A leucine on a strand of adenylate cyclase class 2, from Bacillota, gave this site its character: it offered the binder both a hydrophobic side chain to lean on and a backbone open to hydrogen bonding. All structures and binding outcomes described here came from computation, and none was measured.

Target sequence: MREKEVKVLNIDKDEIEKKLIEIGALLVKDEDQVNYRFDTDDSILKKRHNGYLRIRITKNNLNGKVKSVMTFKKSINRDSLRVNEETETEVSDWESTAKILEILGYKQKRPGYKHRRSYFFEEIYFEIDTWDEATYSKPYLEIEISNDEDLEKAIALLNLDRSQVTTKSIDDLRKD

Starting design, a helical minibinder of 79 residues: SMKKILDKVKKKAKKVIKNSDDRKELEKAYDESDEGFYLAKRNLKLSEDNGEDELIEDREKARDGFKELGEEVKKKLKQ

Here is the predicted structure of the unmutated complex.
Amino acid sequence: MREKEVKVLNIDKDEIEKKLIEIGALLVKDEDQVNYRFDTDDSILKKRHNGYLRIRITKNNLNGKVKSVMTFKKSINRDSLRVNEETETEVSDWESTAKILEILGYKQKRPGYKHRRSYFFEEIYFEIDTWDEATYSKPYLEIEISNDEDLEKAIALLNLDRSQVTTKSIDDLRKD
Amino acid sequence: SMKKILDKVKKKAKKVIKNSDDRKELEKAYDESDEGFYLAKRNLKLSEDNGEDELIEDREKARDGFKELGEEVKKKLKQ
């Protein structure tokens, strides 16, 4: 599955959410996530495949249900949009899955904790992400689109400043 | 719109009701209708709390539609 997105930095969460509600966007996701990344000591997944392996445990705050998903996310393009290819499967026992990965040589990294509220409007997902402070201290917005033209539409809908828009990953942003 | 989401979930669930005695497939269909119910309920509350009156009817109909669908799936599960 291919994902096209940008991040919008230095947002006011309440202001963004108010705008989304005013345009009639649907709240489609409210979740708390625990994110574990895996790679070898020499980062073979990052270096060879330009990607990362993740196990994400998600509590859906809309219905209270919990699920675990293993994802391999491969970066395809980073020009005007960040394009990723994702391969994922739900796992019934994430701890056993993580143990299998460790046995195969993929080391489990320190968890990241993220809250996500996602809104949907006219084929565009607007996702408000807040990490634990150790991972990234400021909330940001992700805009996920299917058609490249919808980026300009999304910027206009929320009256965003283009200087806030980036294709950098969270890993890149942590280094800045 | 919530109507579009309801119509998609309803179409999928009605196929499962017609074509399956598989309890697992029926339970999955129930879970999807139940998820839609809470989604519609939350968005209805957002509309009401923020004075978005033009959205209320659509979201009320979706909430009720998802509830009715879930009851239909539950009835099949009891057979």
């Amino acid at each position: 599955m291919r994902e096209k997105e940008v991040k919008v930095l230095n947002i006011d969460k309440d202001e963004i959410e108010k705008k989304l509600i005013e345009i009639g966007a649907l709240l489609v996701k409210d979740e708390d996530q625990v994110n574990y990344r895996f790679d070898t000591d020499d980062s073979i997944l990052k270096k060879r495949h330009n990607g990362y392996l993740r196990i994400r445990i998600t509590k859906n705050n809309l219905n209270g249900k919990v699920k675990s998903v293993m994802t391999f996310k491969k970066s395809i393009n980073r020009d005007s949009l960040r394009v990723n290819e994702e391969t994922e499967t739900e796992v019934s026992d994430w701890e056993s899955t993580a143990k299998i990965l460790e046995i195969l040589g993929y080391k489990q990294k320190r968890p990241g904790y993220k809250h996500r509220r996602s809104y949907f409007f006219e084929e565009i997902y607007f996702e408000i992400d807040t990490w634990d402070e150790a991972t990234y201290s400021k909330p940001y917005l992700e805009i996920e689109i299917s058609n490249d033209e919808d980026l300009e539409k999304a910027i206009a809908l929320l009256n965003l400043d283009r200087s806030q828009v980036t294709t950098k990953s969270i890993d890149d942003l942590r280094k800045d | 719109s919530m109507k579009k989401i309801l119509d998609k979930v309803k179409k999928k669930a009605k196929k499962v009701i017609k074509n399956s005695d598989d309890r697992k497939e029926l339970e999955k269909a129930y879970d999807e209708s139940d998820e839609g119910f809470y989604l519609a309920k939350r968005n209805l509350k957002l509309s009401e709390d923020n004075g978005e009156d033009e959205l209320i009817e659509d979201r009320e109909k979706a909430r009720d539609g998802f509830k009715e669908l879930g009851e239909e799936v539950k009835k099949k599960l009891k057979q």

That leucine was the target's L27, and R42, N43 and L46 of the binder's second helix gathered around it. On the same helix, L39 rested against target V28 and N50 against target I21, while D31 and R42 formed salt bridges with target K65 and D30, respectively. M2, on the binder's first helix, met target L26, and R59, on the third, hydrogen-bonded to the backbone of target G24. Each trial made a change to the best design so far, called the parent.

## Trial 1: E35H

The E35H variant seemed, by prediction, to bind the target far less strongly than the parent. E35, on the binder's second helix, had only grazed target N60 and N63, yet with histidine there the binder could not be placed reliably on the target. The change removed a negative charge and introduced a ring, but such faint contacts did not explain so large a loss.

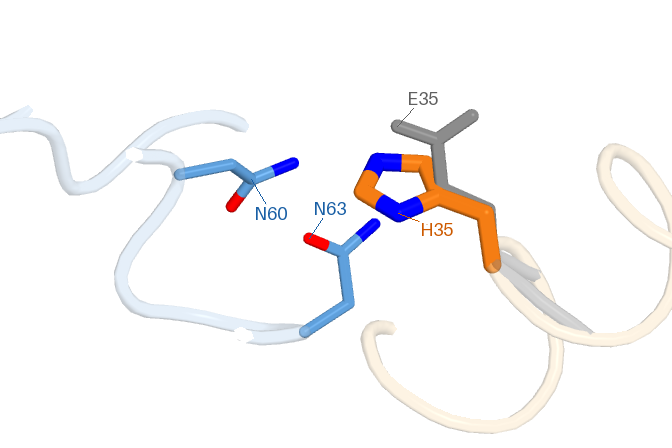
E35H beside target N60 and N63, with the old side chain in gray, the new one in orange and the target's residues in blue. The close-ups each come from a single predicted structure, whose polar contacts are dashed; the discussion ignores those that don't recur across predictions.

## Trial 2: E25L

Predicted binding under E25L was preserved. Position 25 lay on the binder's second helix, and neither glutamate nor leucine kept up any contact with the target. The added hydrophobic surface presumably had nothing to bury itself against, and the parent was kept.

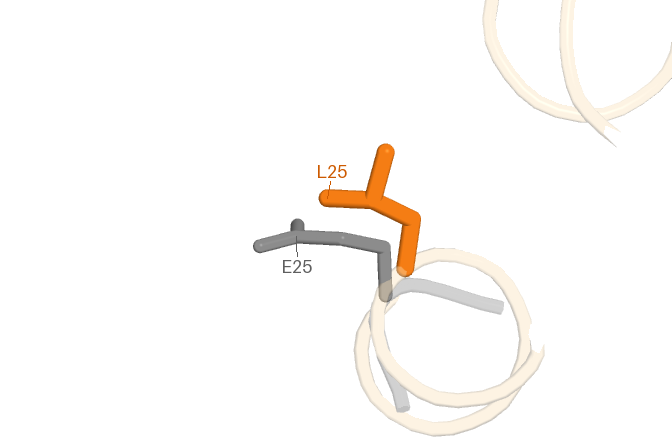
E25L, with no target residue near enough to be drawn.

## Trial 3: N43F

The computed binding call for N43F was a large loss. In the parent, N43 on the second helix lay against target L26 and L27 and hydrogen-bonded to the L27 backbone. The variant had no dependable bound arrangement. An asparagine amide can satisfy an exposed backbone group on a strand, whereas a phenyl ring cannot make that bond and needs more room, so either difference may have mattered.

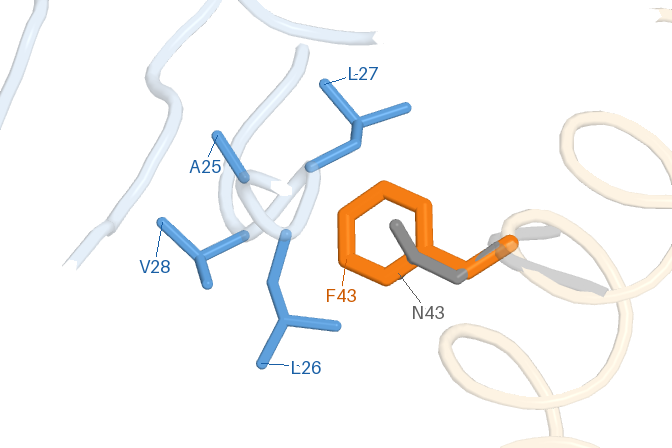
N43F with target A25, L26, L27 and V28.

## Trial 4: N43W

With N43W, predicted affinity was greatly diminished versus the parent. The binder again gave up the asparagine that met target L26 and L27, and again no convincing complex emerged. Tryptophan can donate a hydrogen bond, but from a large, rigid ring with a very different reach. Both aromatic variants suggested that this spot needed a small polar group, although they did not separate size from hydrogen bonding.

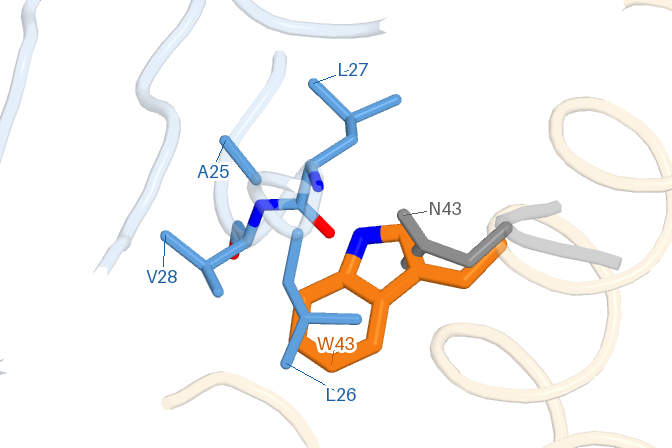
N43W with the target stretch from A25 to V28.

## Trial 5: K14E

The K14E change was neutral for modelled binding. Neither the lysine nor the glutamate at this position on the binder's first helix engaged the target steadily, which probably explained why even a charge reversal was tolerated. The starting design remained the parent.

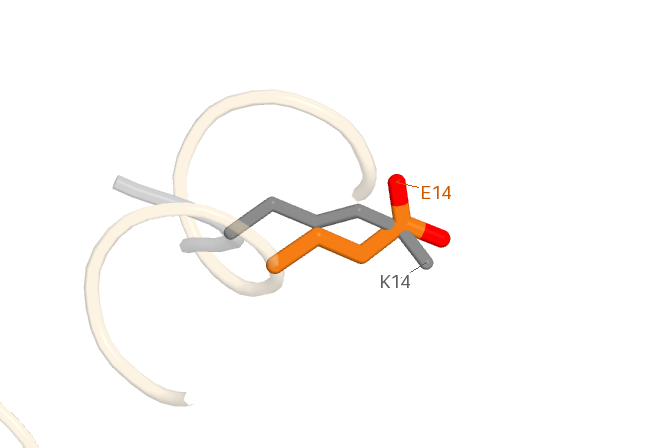
K14E, with no target residue within drawing range.

## Trial 6: L46I

The L46I variant appeared in the prediction to bind more strongly than the parent. L46, on the second helix, had rested on target L27 alone, whereas isoleucine reached both L27 and I21. The binder's loop residue E52 also came to lie against target I21. Isoleucine is the same size as leucine but branches closer to the backbone, so the gain likely came from a shape better able to span these hydrophobic residues. L46I was carried forward.

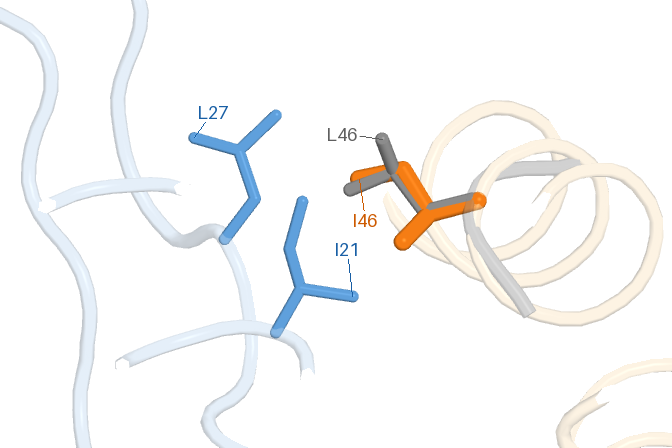
L46I with target I21 and L27.

## Trial 7: L39V

Under L39V, predicted binding to the target was greatly improved. Valine at this second-helix position sat against target V28, just as leucine had. Elsewhere, binder R59 regained the hydrogen bond to the target's G24 backbone seen in the starting design, and binder R42 moved off target L27.

A shorter hydrophobic side chain may have let the helix settle more comfortably against the strand, though the contacts alone did not account for the size of the gain. L39V joined L46I in the parent.

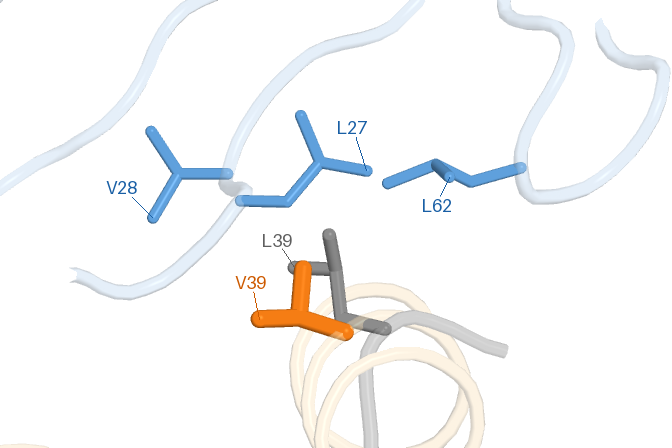
L39V with target L27, V28 and L62.

## Trial 8: N50Y

For N50Y, the modelled binding call was a heavy loss. N50, toward the end of the binder's second helix, had nestled against target I21, and the tyrosine variant could not be positioned with confidence. An aromatic ring can be a good partner for isoleucine, but here it may have been too large for the space. Asparagine stayed.

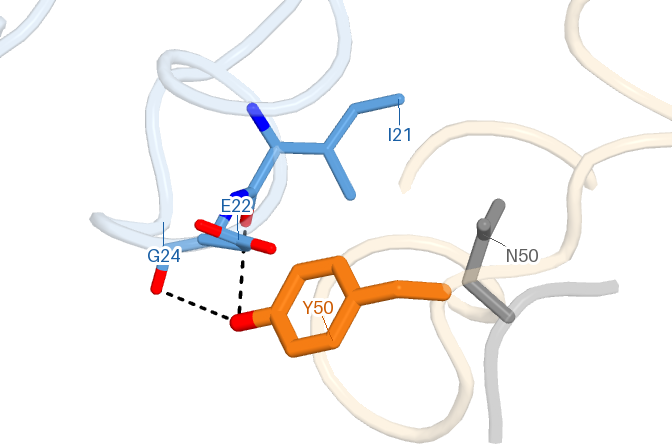
N50Y with target I21, E22 and G24.

## Trial 9: R42A

With R42A, predicted affinity was retained from the parent. R42, on the second helix, had formed a salt bridge with target D30 and leaned on target L62, while lying near the positive charge of target R117. Alanine only brushed target L27 and L62. The contact of binder E52 with target I21 also disappeared, as did the bond from binder R59 to target G24.

Relief from charge repulsion may have offset these losses, or the lost contacts may have been worth little. The change was not adopted.

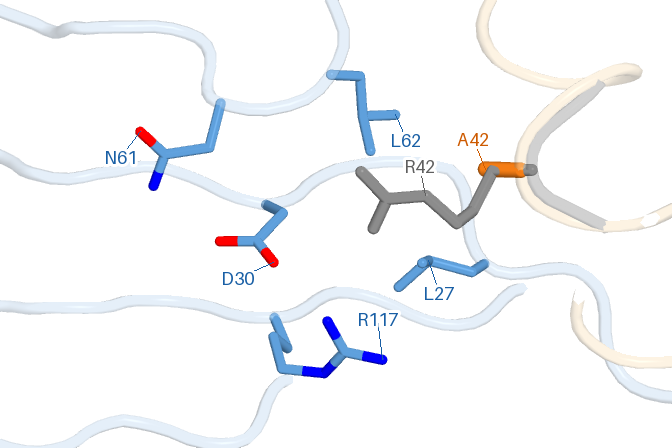
R42A with target L27, D30, N61, L62 and R117.

## Trial 10: E52L

The E52L change was predicted to help binding. From the loop after the binder's second helix, both the old glutamate and the new leucine pressed against target I21. The likely difference was the quality of that contact: leucine can cover a hydrophobic side chain without the cost of drawing a charged group away from water. E52L was carried forward with L39V and L46I.

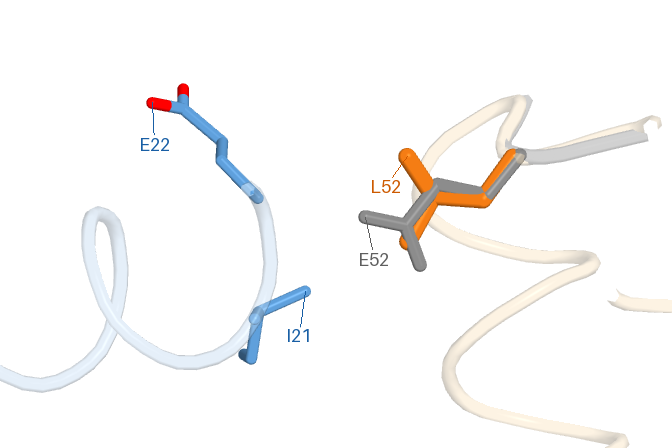
E52L with target I21 and E22.

## Trial 11: I46M

As modelled, the I46M variant seemed to bind much less strongly than the parent. Binder I46 had bridged target I21 and L27, and methionine left no trustworthy placement for the binder. Leucine, isoleucine and methionine are all hydrophobic and similar in volume, so their different results pointed to shape. The long, flexible methionine probably fitted this space worst and the compact isoleucine best. I46 was kept.

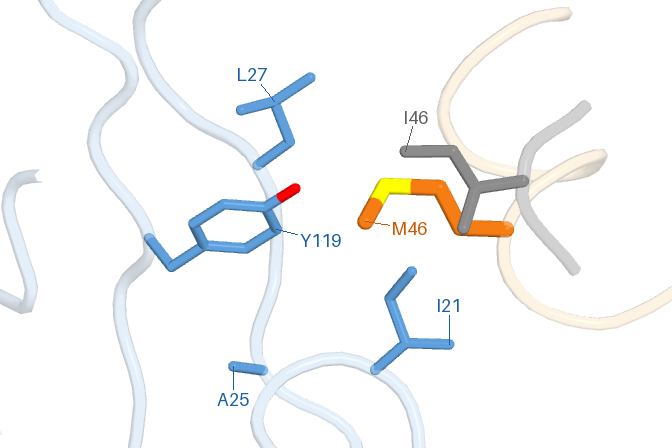
I46M with target I21, A25, L27 and Y119.

## Trial 12: R42N

Computed binding was preserved under R42N. Asparagine maintained the binder's contact with target L62 but had neither the salt bridge to target D30 nor the like-charge encounter with target R117. As with alanine, attraction and repulsion were removed together, suggesting that the arginine's charge brought little net benefit. The parent was unchanged.

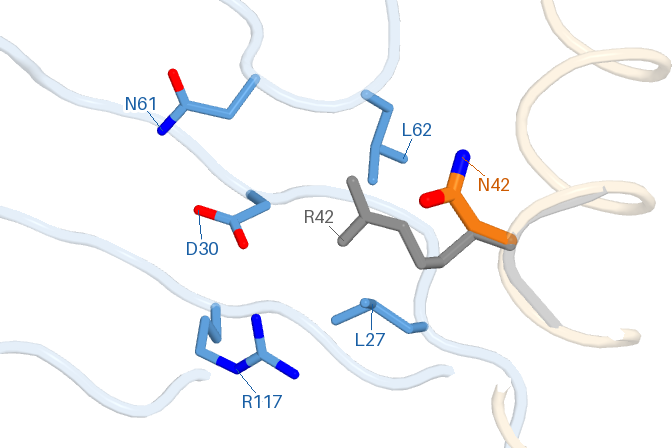
R42N with target L27, D30, N61, L62 and R117.

## Trial 13: L52V

The predicted call for L52V against the target was a large loss of binding. Leucine in the binder's loop had covered target I21, whereas valine yielded no well-defined complex. Glutamate and leucine both extend farther than valine and both had made that contact, so reach may have been essential here. Valine's branching near the backbone might also have disturbed the loop. L52 remained.

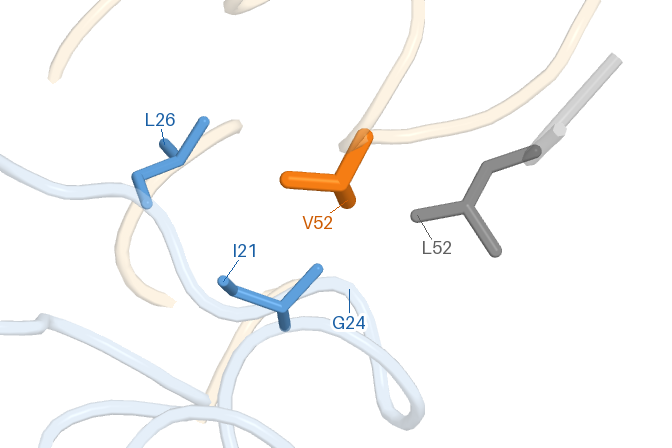
L52V with target I21, G24 and L26.

## Trial 14: D31S

Expected affinity with D31S stood about level with the parent's. D31, on the binder's second helix, had formed a salt bridge with target K65 in the starting design, but in this parent it only skimmed that lysine. Serine made no lasting target contact. There was apparently little left to lose, and the change was not taken up.

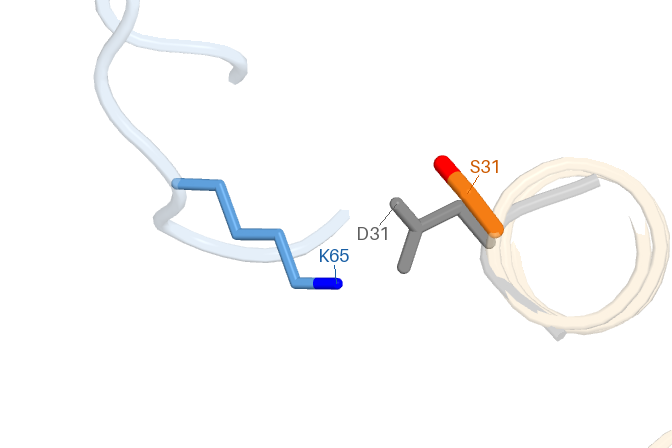
D31S with target K65.

## Trial 15: I5V

The I5V change made little difference to predicted binding. On the binder's first helix, isoleucine and valine alike made only glancing contact with target L26. Trimming a carbon at the fringe of the interface probably left the main packing undisturbed, and the parent stood.

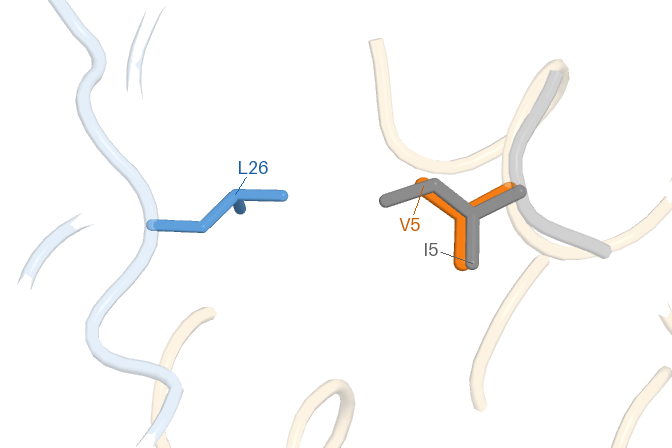
I5V with target L26.

## The best design and what the target wanted

The best design combined L39V, L46I and E52L. It was predicted to bind far more strongly than the starting design, and its interface was modelled with confidence.

Final sequence: SMKKILDKVKKKAKKVIKNSDDRKELEKAYDESDEGFYVAKRNLKISEDNGLDELIEDREKARDGFKELGEEVKKKLKQ

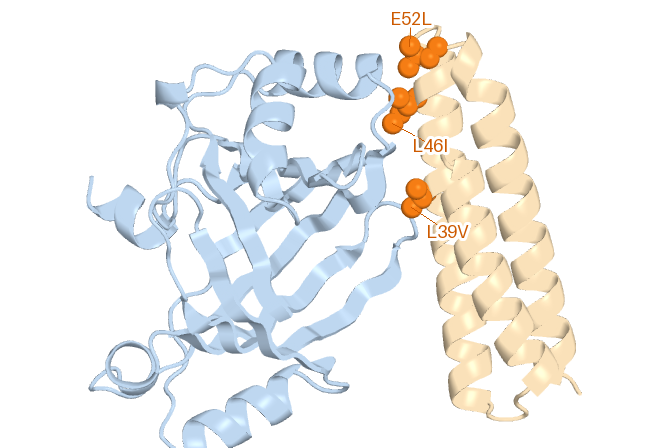
The final complex, with the target in pale blue, the binder in pale orange and the side chains changed by L39V, L46I and E52L as orange spheres.

The binder's second helix and the following loop carried most of the interface, covering the target's strand residues L26, L27 and V28 and its helix residue I21. In the final complex, binder Y38 also lay against target L62 and N63, binder D34 paired with target K65, binder M2 met target L26, and binder R59 bonded to the backbone of target G24. Those supporting positions were never varied, so their preferences remained unknown.

The predictions favored hydrophobic side chains of closely matched shape: on the binder, a short valine at 39 for target V28, an isoleucine at 46 spanning target I21 and L27, and a leucine at 52 long enough to reach target I21. They also favored keeping the binder's small amides, N43 for the target's L27 backbone and N50 beside target I21. Binder position 42 accepted arginine, alanine or asparagine, and the changes tried at 5, 14, 25 and 31 mattered little. The changes to avoid, by prediction, were aromatic rings at 43 or 50, methionine at 46, valine at 52 and, for reasons the contacts left unclear, histidine in place of E35.